Engineer: The target is the RelE toxin from Pseudonocardiaceae, an mRNA-degrading endonuclease: MTKLNHDASPSAYGVRMSEQAEKGLKQLRPERLADTAMSFIWNDLPSDPTEYGDYGRKLHGALTGKYSAKRKKFRIVYRITSNPDMIEILEIHPR

The starting nanobody is: QVQLQESGGGLVQAGGSLRLSCAASGSIFRILIMGWYRQAPGKQRELVAHSFSTGGTNYADSVKGRFTISRDNAKNTVYLQMNSLKPEDTAVYYCNAAIRVRGSWAQNYWGQGTQVTVSS

Co-folded model of the target and the binder:
């Protein structure tokens, strides 16, 4: 039941968003780009936020321990925690 | 502490209509998204519709043209008007919201679900 229920929690990861990321989201233009970013963050990224998924890649140097997901018009910087499995959205920027 | 309370589910004949409501209450600082998911027996939970704080909306292809999401920001409430219902729409419908509680991160909250049954 539990391990085989990846589907019952298809986003195996919960999501939470920092205040800094919310500010970045609010500043995206046009405003519907913020809607696109929210849909991606809440619907798509959580299925596999790691470098083995479709979206994420590890960052290096001063940003070691963090990930980036780039889309056509925006990128997000996040980290992944465990116990519980969470995506912590740290920054959202235009591209 | 945040609670989402769904209402409006029930039994309806094919071709009929239902209106679902979901009210958010508790220590709410900001709501980023409210919306609806559904899960039929033996199937994965799927997105039905989102309403974004910007006024934008998003719908699953299977419900476009039949379902309309709307919200009342003064009441922290989202609605799902479901028209031209089909037996395939039978599912438990769950309210979902991304909400910031003051002094905390924004995160997902889920309601307990409301049953919609469409008979032929």
């Amino acid at each position: 039941m539990t391990k085989l229920n990846h589907d019952a929690s298809p986003s195996a990861y919960g999501v939470r968003m920092s205040e800094q990321a919310e500010k970045g989201l609010k500043q995206l233009r046009p405003e519907r780009l913020a809607d696109t970013a929210m849909s991606f963050i809440w619907n798509d990224l959580p299925s596999d936020p790691t470098e083995y998924g479709d979206y994420g890649r590890k960052l290096h140097g001063a940003l070691t321990g963090k990930y980036s997901a780039k889309r056509k018009k925006f990128r997000i910087v996040y980290r992944i925690t465990s116990n519980p499995d969470m995506i912590e959205i740290l920054e959202i920027h235009p591209r | 502490q945040v609670q989402l309370q769904e209402s409006g589910g029930g039994l309806v004949q094919a071709g009929g209509s239902l209106r679902l409501s979901c009210a958010a209450s508790g220590s709410i600082f900001r709501i980023l998204i409210m919306g609806w998911y559904r899960q039929a027996p033996g199937k994965q939970r799927e997105l039905v519709a989102h309403s974004f704080s910007t006024g934008g909306t998003n719908y699953a292809d299977s419900v476009k043209g039949r379902f309309t999401i709307s919200r009342d920001n003064a009441k922290n409430t989202v609605y799902l008007q479901m028209n031209s219902l089909k037996p395939e729409d039978t599912a438990v419908y769950y309210c979902n919201a991304a909400i910031r509680v003051r002094g905390s991160w924004a995160q997902n909250y889920w309601g307990q679900g409301t049953q919609v049954t469409v008979s032929s």

Where do they meet?

Analyst: Structures and binding effects here are all computed estimates, with no experimental test behind them. Numbering runs sequentially along each chain, without an antibody scheme. The nanobody's CDR1 and CDR2 cover target helices bearing Glu22, Lys26, Asp35 and Met38. CDR3 reaches target Trp42 and Glu19 and lies along a strand, where binder Ala106 makes a backbone hydrogen bond with target Met17.

Engineer: What does Asn96His do in the binder's CDR3?

Analyst: It gives a predicted gain and becomes the running best. Asn96 has no steady contact, whereas histidine packs against target Trp42, probably helped by its flat ring. Binder Asn108 gives up its own packing on that tryptophan.

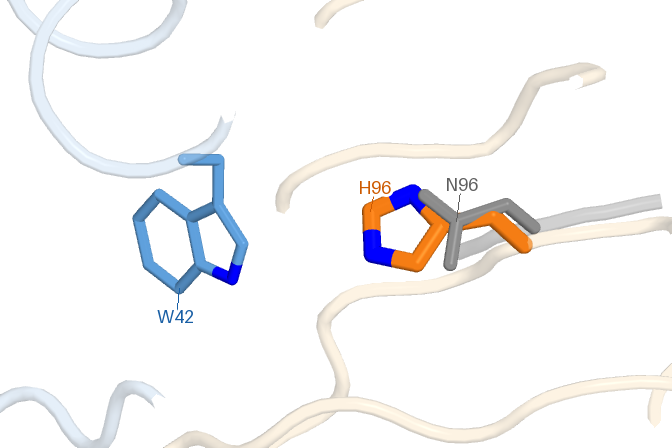
Asn96His beside target Trp42, with the old side chain gray, the new one orange and target residues blue. Throughout, dashed lines are the polar contacts of just the one model drawn; the discussion ignores those that don't recur across predictions.

Engineer: And Phe52Thr, in CDR2?

Analyst: That mutation is expected to reduce affinity sharply. Phe52 rests on target Asp35, Met38 and Ser39, while threonine only grazes Asp35. A small side chain apparently cannot cover this stretch of helix.

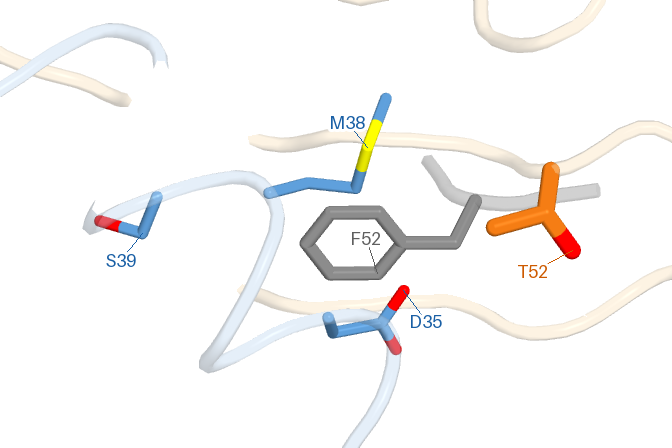
Phe52Thr with target Asp35, Met38 and Ser39.

Engineer: How does Arg100Leu fare in CDR3?

Analyst: It is a predicted loss. Arg100 forms a salt bridge with target Glu22, which leucine hardly reaches. A shorter, uncharged side chain offers little to that carboxylate.

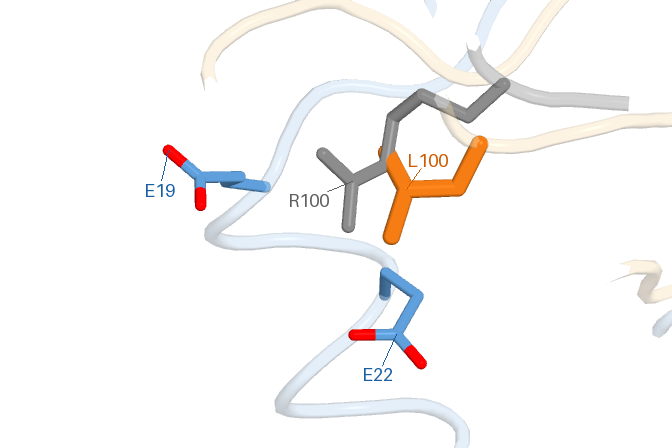
Arg100Leu with target Glu19 and Glu22.

Engineer: What about Ala98Ile, in the same loop?

Analyst: The predicted loss is large. Both residues pack on target Trp42, but the mutant loses other contacts, including binder Ile33 on Trp42 and binder Thr54 on target Glu31. Despite some new packing by binder Gln107 and Asn108, the branched side chain may be too bulky here.

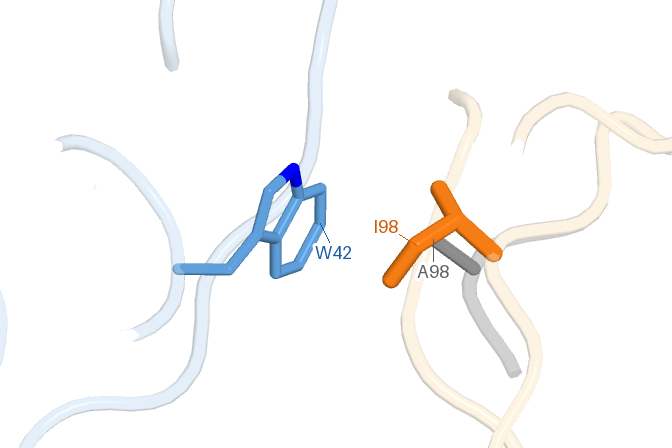
Ala98Ile with target Trp42.

Engineer: Does Thr54Ser in CDR2 matter?

Analyst: Predicted affinity stays about level, and threonine is retained. Serine keeps both the hydrogen bond to target Asp35 and the packing on Glu31, so the methyl group seems dispensable.

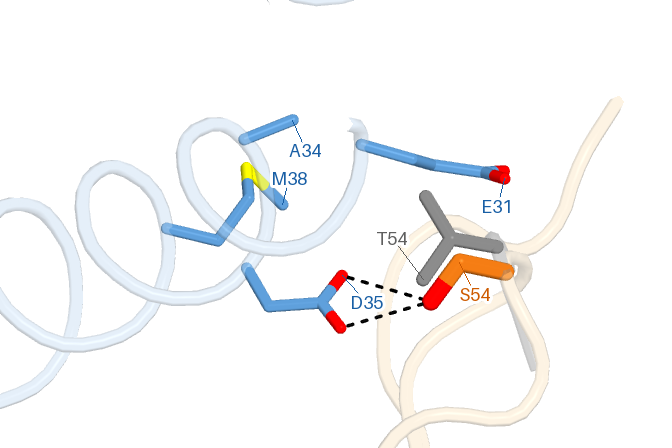
Thr54Ser with target Glu31, Ala34, Asp35 and Met38.

Engineer: What happens with Arg30Tyr in CDR1?

Analyst: It is expected to enhance affinity, and joins His96 in the running best. Arginine makes a salt bridge with target Glu22, but also puts its positive charge near target Lys26. Tyrosine gives up the bridge and still packs on the lysine, plausibly relieving the repulsion. Binder Leu32 also gains packing on target Met38 and Trp42.

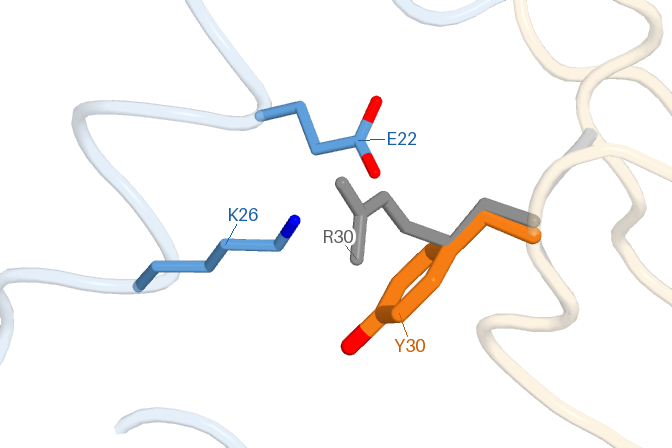
Arg30Tyr with target Glu22 and Lys26.

Engineer: How about Phe52Arg?

Analyst: A large predicted loss. Phenylalanine sits on target Asp35 and Met38, but the mutant yields no reliable binding pose, so its contacts cannot be described. The nearby aspartate is apparently not enough to make arginine suitable.

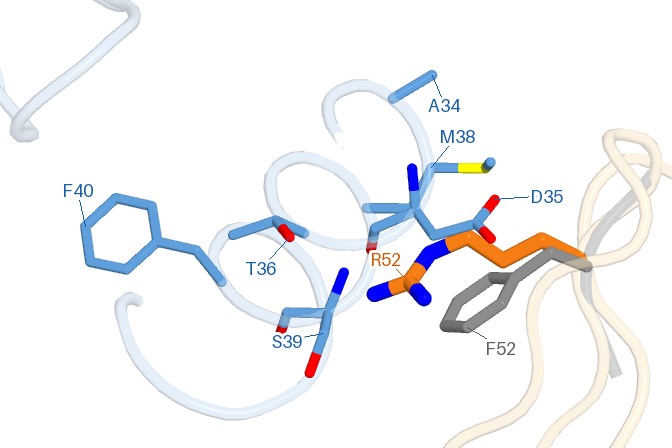
Phe52Arg laid onto the earlier design's pose, with target residues including Asp35, Met38 and Ser39.

Engineer: What does Tyr30Ser do?

Analyst: It is expected to reduce affinity. Serine hydrogen-bonds to target Glu22 but abandons Lys26, and binder Leu32 comes off target Met38 and Trp42. The new bond seems a poor trade for that packing.

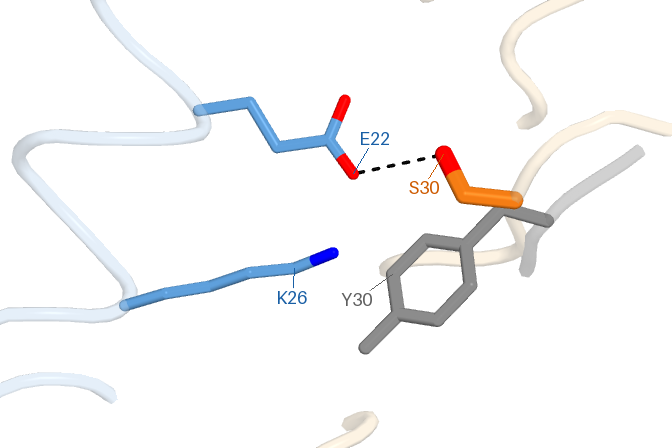
Tyr30Ser with target Glu22 and Lys26.

Engineer: And Ile33Glu, also in CDR1?

Analyst: There is little predicted change, so isoleucine stays. It packs on target Met38 and Trp42, which glutamate only brushes. Meanwhile, binder Tyr30 trades target Lys26 for packing and a hydrogen bond on Glu22. That might compensate, but the contacts do not clearly explain the tolerance.

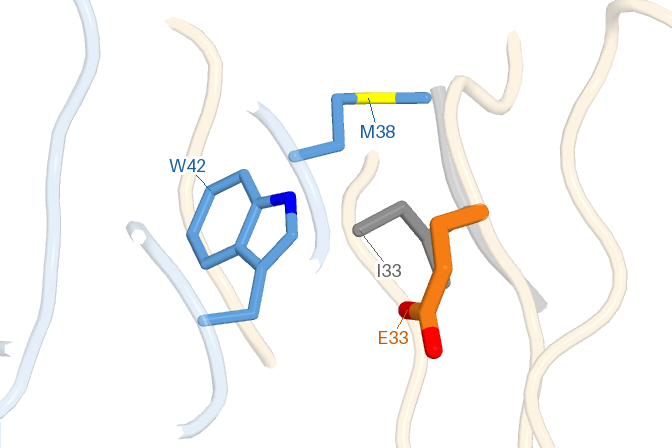
Ile33Glu with target Met38 and Trp42.

Engineer: What comes of Leu32Pro next door?

Analyst: Affinity is expected to fall steeply. Leucine lies against target Glu22, Met38 and Trp42, while proline makes only faint contact with Met38. The pose shifts, and binder Asn108 loses its hydrogen bond to Trp42. Proline's shorter reach and constrained backbone could both contribute.

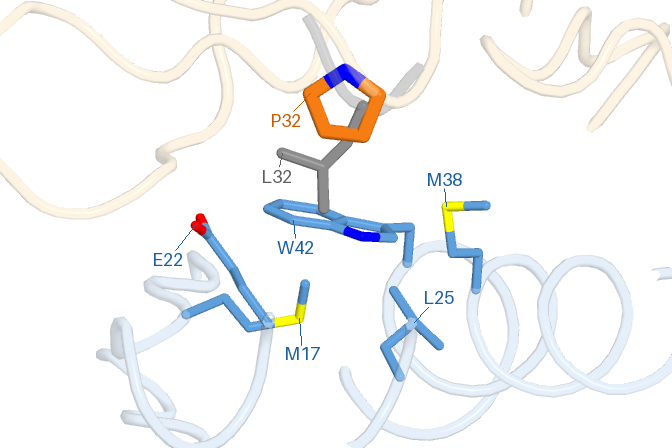
Leu32Pro with target residues including Glu22, Met38 and Trp42.

Engineer: How does Tyr30Asn compare?

Analyst: It brings a predicted loss. Like serine, asparagine exchanges packing on target Lys26 for a hydrogen bond to Glu22. Binder Arg100 also loses a salt bridge with target Glu19. Together, these mutants suggest that short polar side chains cannot replace the ring's contact with the lysine.

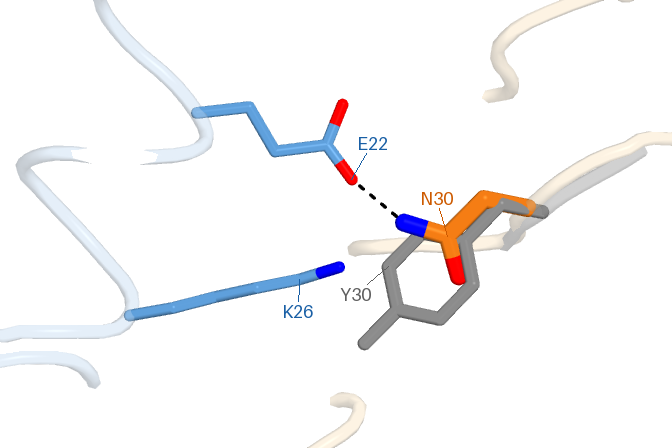
Tyr30Asn with target Glu22 and Lys26.

Engineer: What about Asn108Ser in CDR3?

Analyst: The prediction is essentially unchanged, and asparagine remains. Serine loses the hydrogen bond to target Trp42 and just skims that residue and Val15. The bond therefore seems to contribute little.

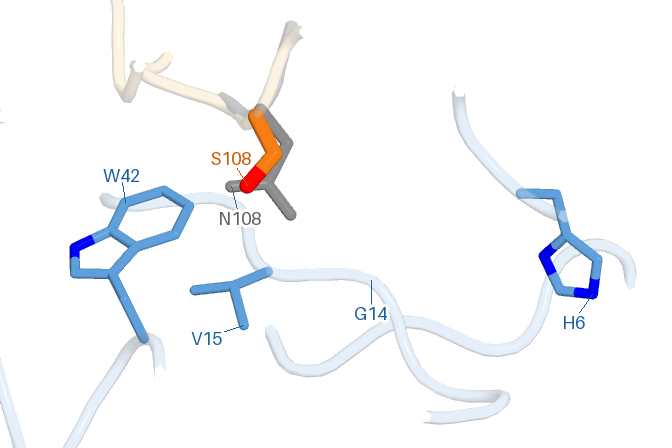
Asn108Ser with target His6, Gly14, Val15 and Trp42.

Engineer: And Phe52Pro?

Analyst: This mutant shows a large predicted loss. Proline still packs on target Asp35 but leaves Met38, and binder Leu32 and Ile33 both lose Trp42. With threonine and arginine also faring badly, the position appears to need a broad nonpolar surface against the methionine.

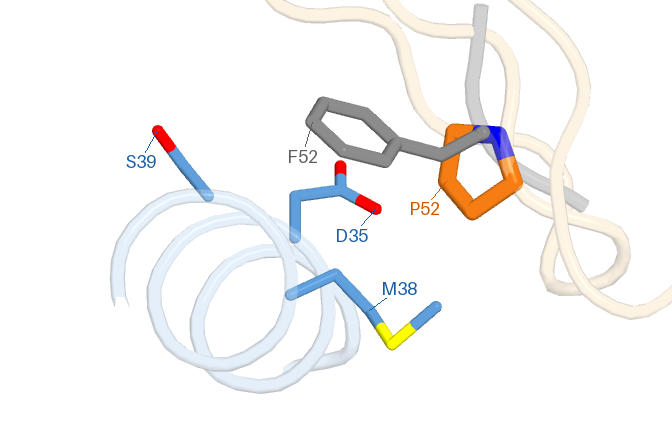
Phe52Pro with target Asp35, Met38 and Ser39.

Engineer: What does Arg100Ile do?

Analyst: It is expected to reduce affinity greatly. In the running best, Arg100 forms salt bridges with target Glu19 and Glu22, whereas the mutant has no dependable pose. Lost charge pairing would fit both this result and leucine's, though the contacts do not explain why the drop is steeper here.

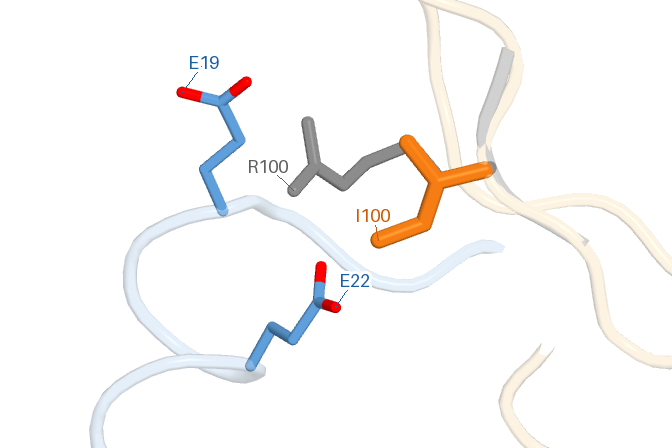
Arg100Ile laid onto the earlier design's pose, with target Glu19 and Glu22.

Engineer: How does Ser53Tyr fare in CDR2?

Analyst: It produces a predicted gain and is carried into the running best alongside Tyr30 and His96. Serine scarcely meets target Met38, while tyrosine packs on Leu25, Lys26 and Met38. The ring probably fills a largely nonpolar space that serine leaves open, although binder Leu32 loses its own contact with Met38.

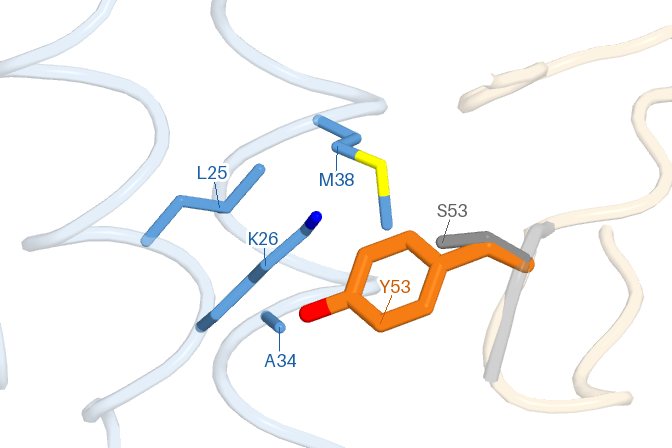
Ser53Tyr with target Leu25, Lys26, Ala34 and Met38.

Engineer: And Tyr53Arg?

Analyst: The result is a large predicted loss. Arginine gains a salt bridge with target Glu22, but forfeits tyrosine's packing and brings positive charge close to Lys26, as Arg30 does in the starting design. Binder His96 also loses target Trp42. The bridge seems unable to offset those costs.

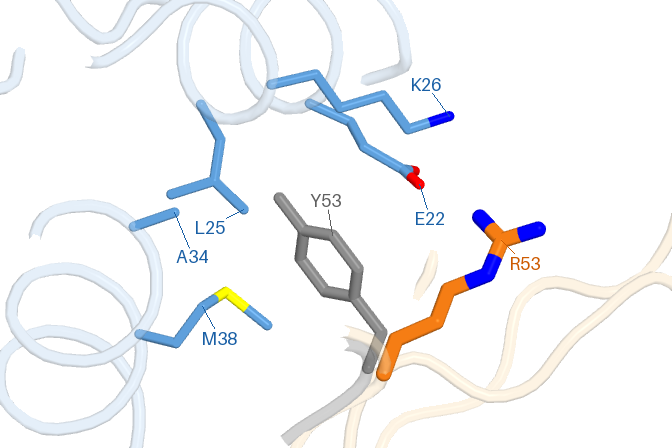
Tyr53Arg with target residues including Glu22, Leu25, Lys26 and Met38.

Engineer: What about Leu32Val?

Analyst: That is expected to reduce affinity. Leucine packs on target Glu22, while valine only lightly touches Glu22, Leu25 and Met38. Binder Thr54 also loses packing on target Asp35. As with proline, a shorter side chain seems to leave the position underfilled.

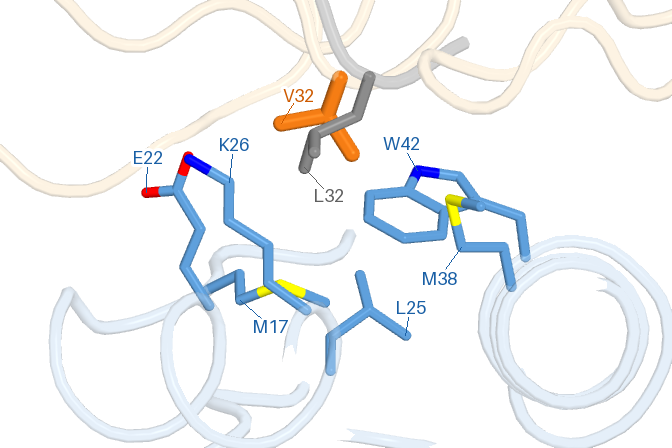
Leu32Val with target residues including Glu22, Leu25 and Met38.

Engineer: Which design comes out best overall?

Analyst: The one combining Arg30Tyr, Ser53Tyr and Asn96His, with a large predicted gain over the start and a confidently modeled interface. Its sequence is: QVQLQESGGGLVQAGGSLRLSCAASGSIFYILIMGWYRQAPGKQRELVAHSFYTGGTNYADSVKGRFTISRDNAKNTVYLQMNSLKPEDTAVYYCHAAIRVRGSWAQNYWGQGTQVTVSS

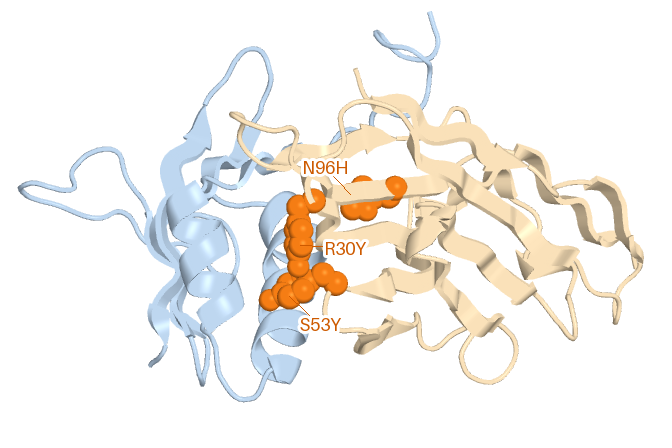
The final complex, with the target pale blue, the binder pale orange and side chains that differ from the start as orange spheres.

Engineer: So what does this target want from a binder?

Analyst: The predictions favor aromatic rings along the helices: binder Phe52 on target Asp35 and Met38, Tyr53 on Leu25, Lys26 and Met38, Tyr30 on Lys26, and His96 on Trp42. They also favor binder Arg100 paired with target Glu19 and Glu22, leucine's reach at binder position 32, and a small alanine at 98. Binder Trp105 and Ala106 hold the target strand around Met17, though no mutant probes their importance. Binder positions 33, 54 and 108 tolerate the substitutions tried.

The predictions argue against positive charge near target Lys26, even when it gains a salt bridge with Glu22. On the binder, they also disfavor short polar residues at 30, proline or valine at 32, replacing the ring at 52, added bulk at 98 and aliphatic substitutes for Arg100.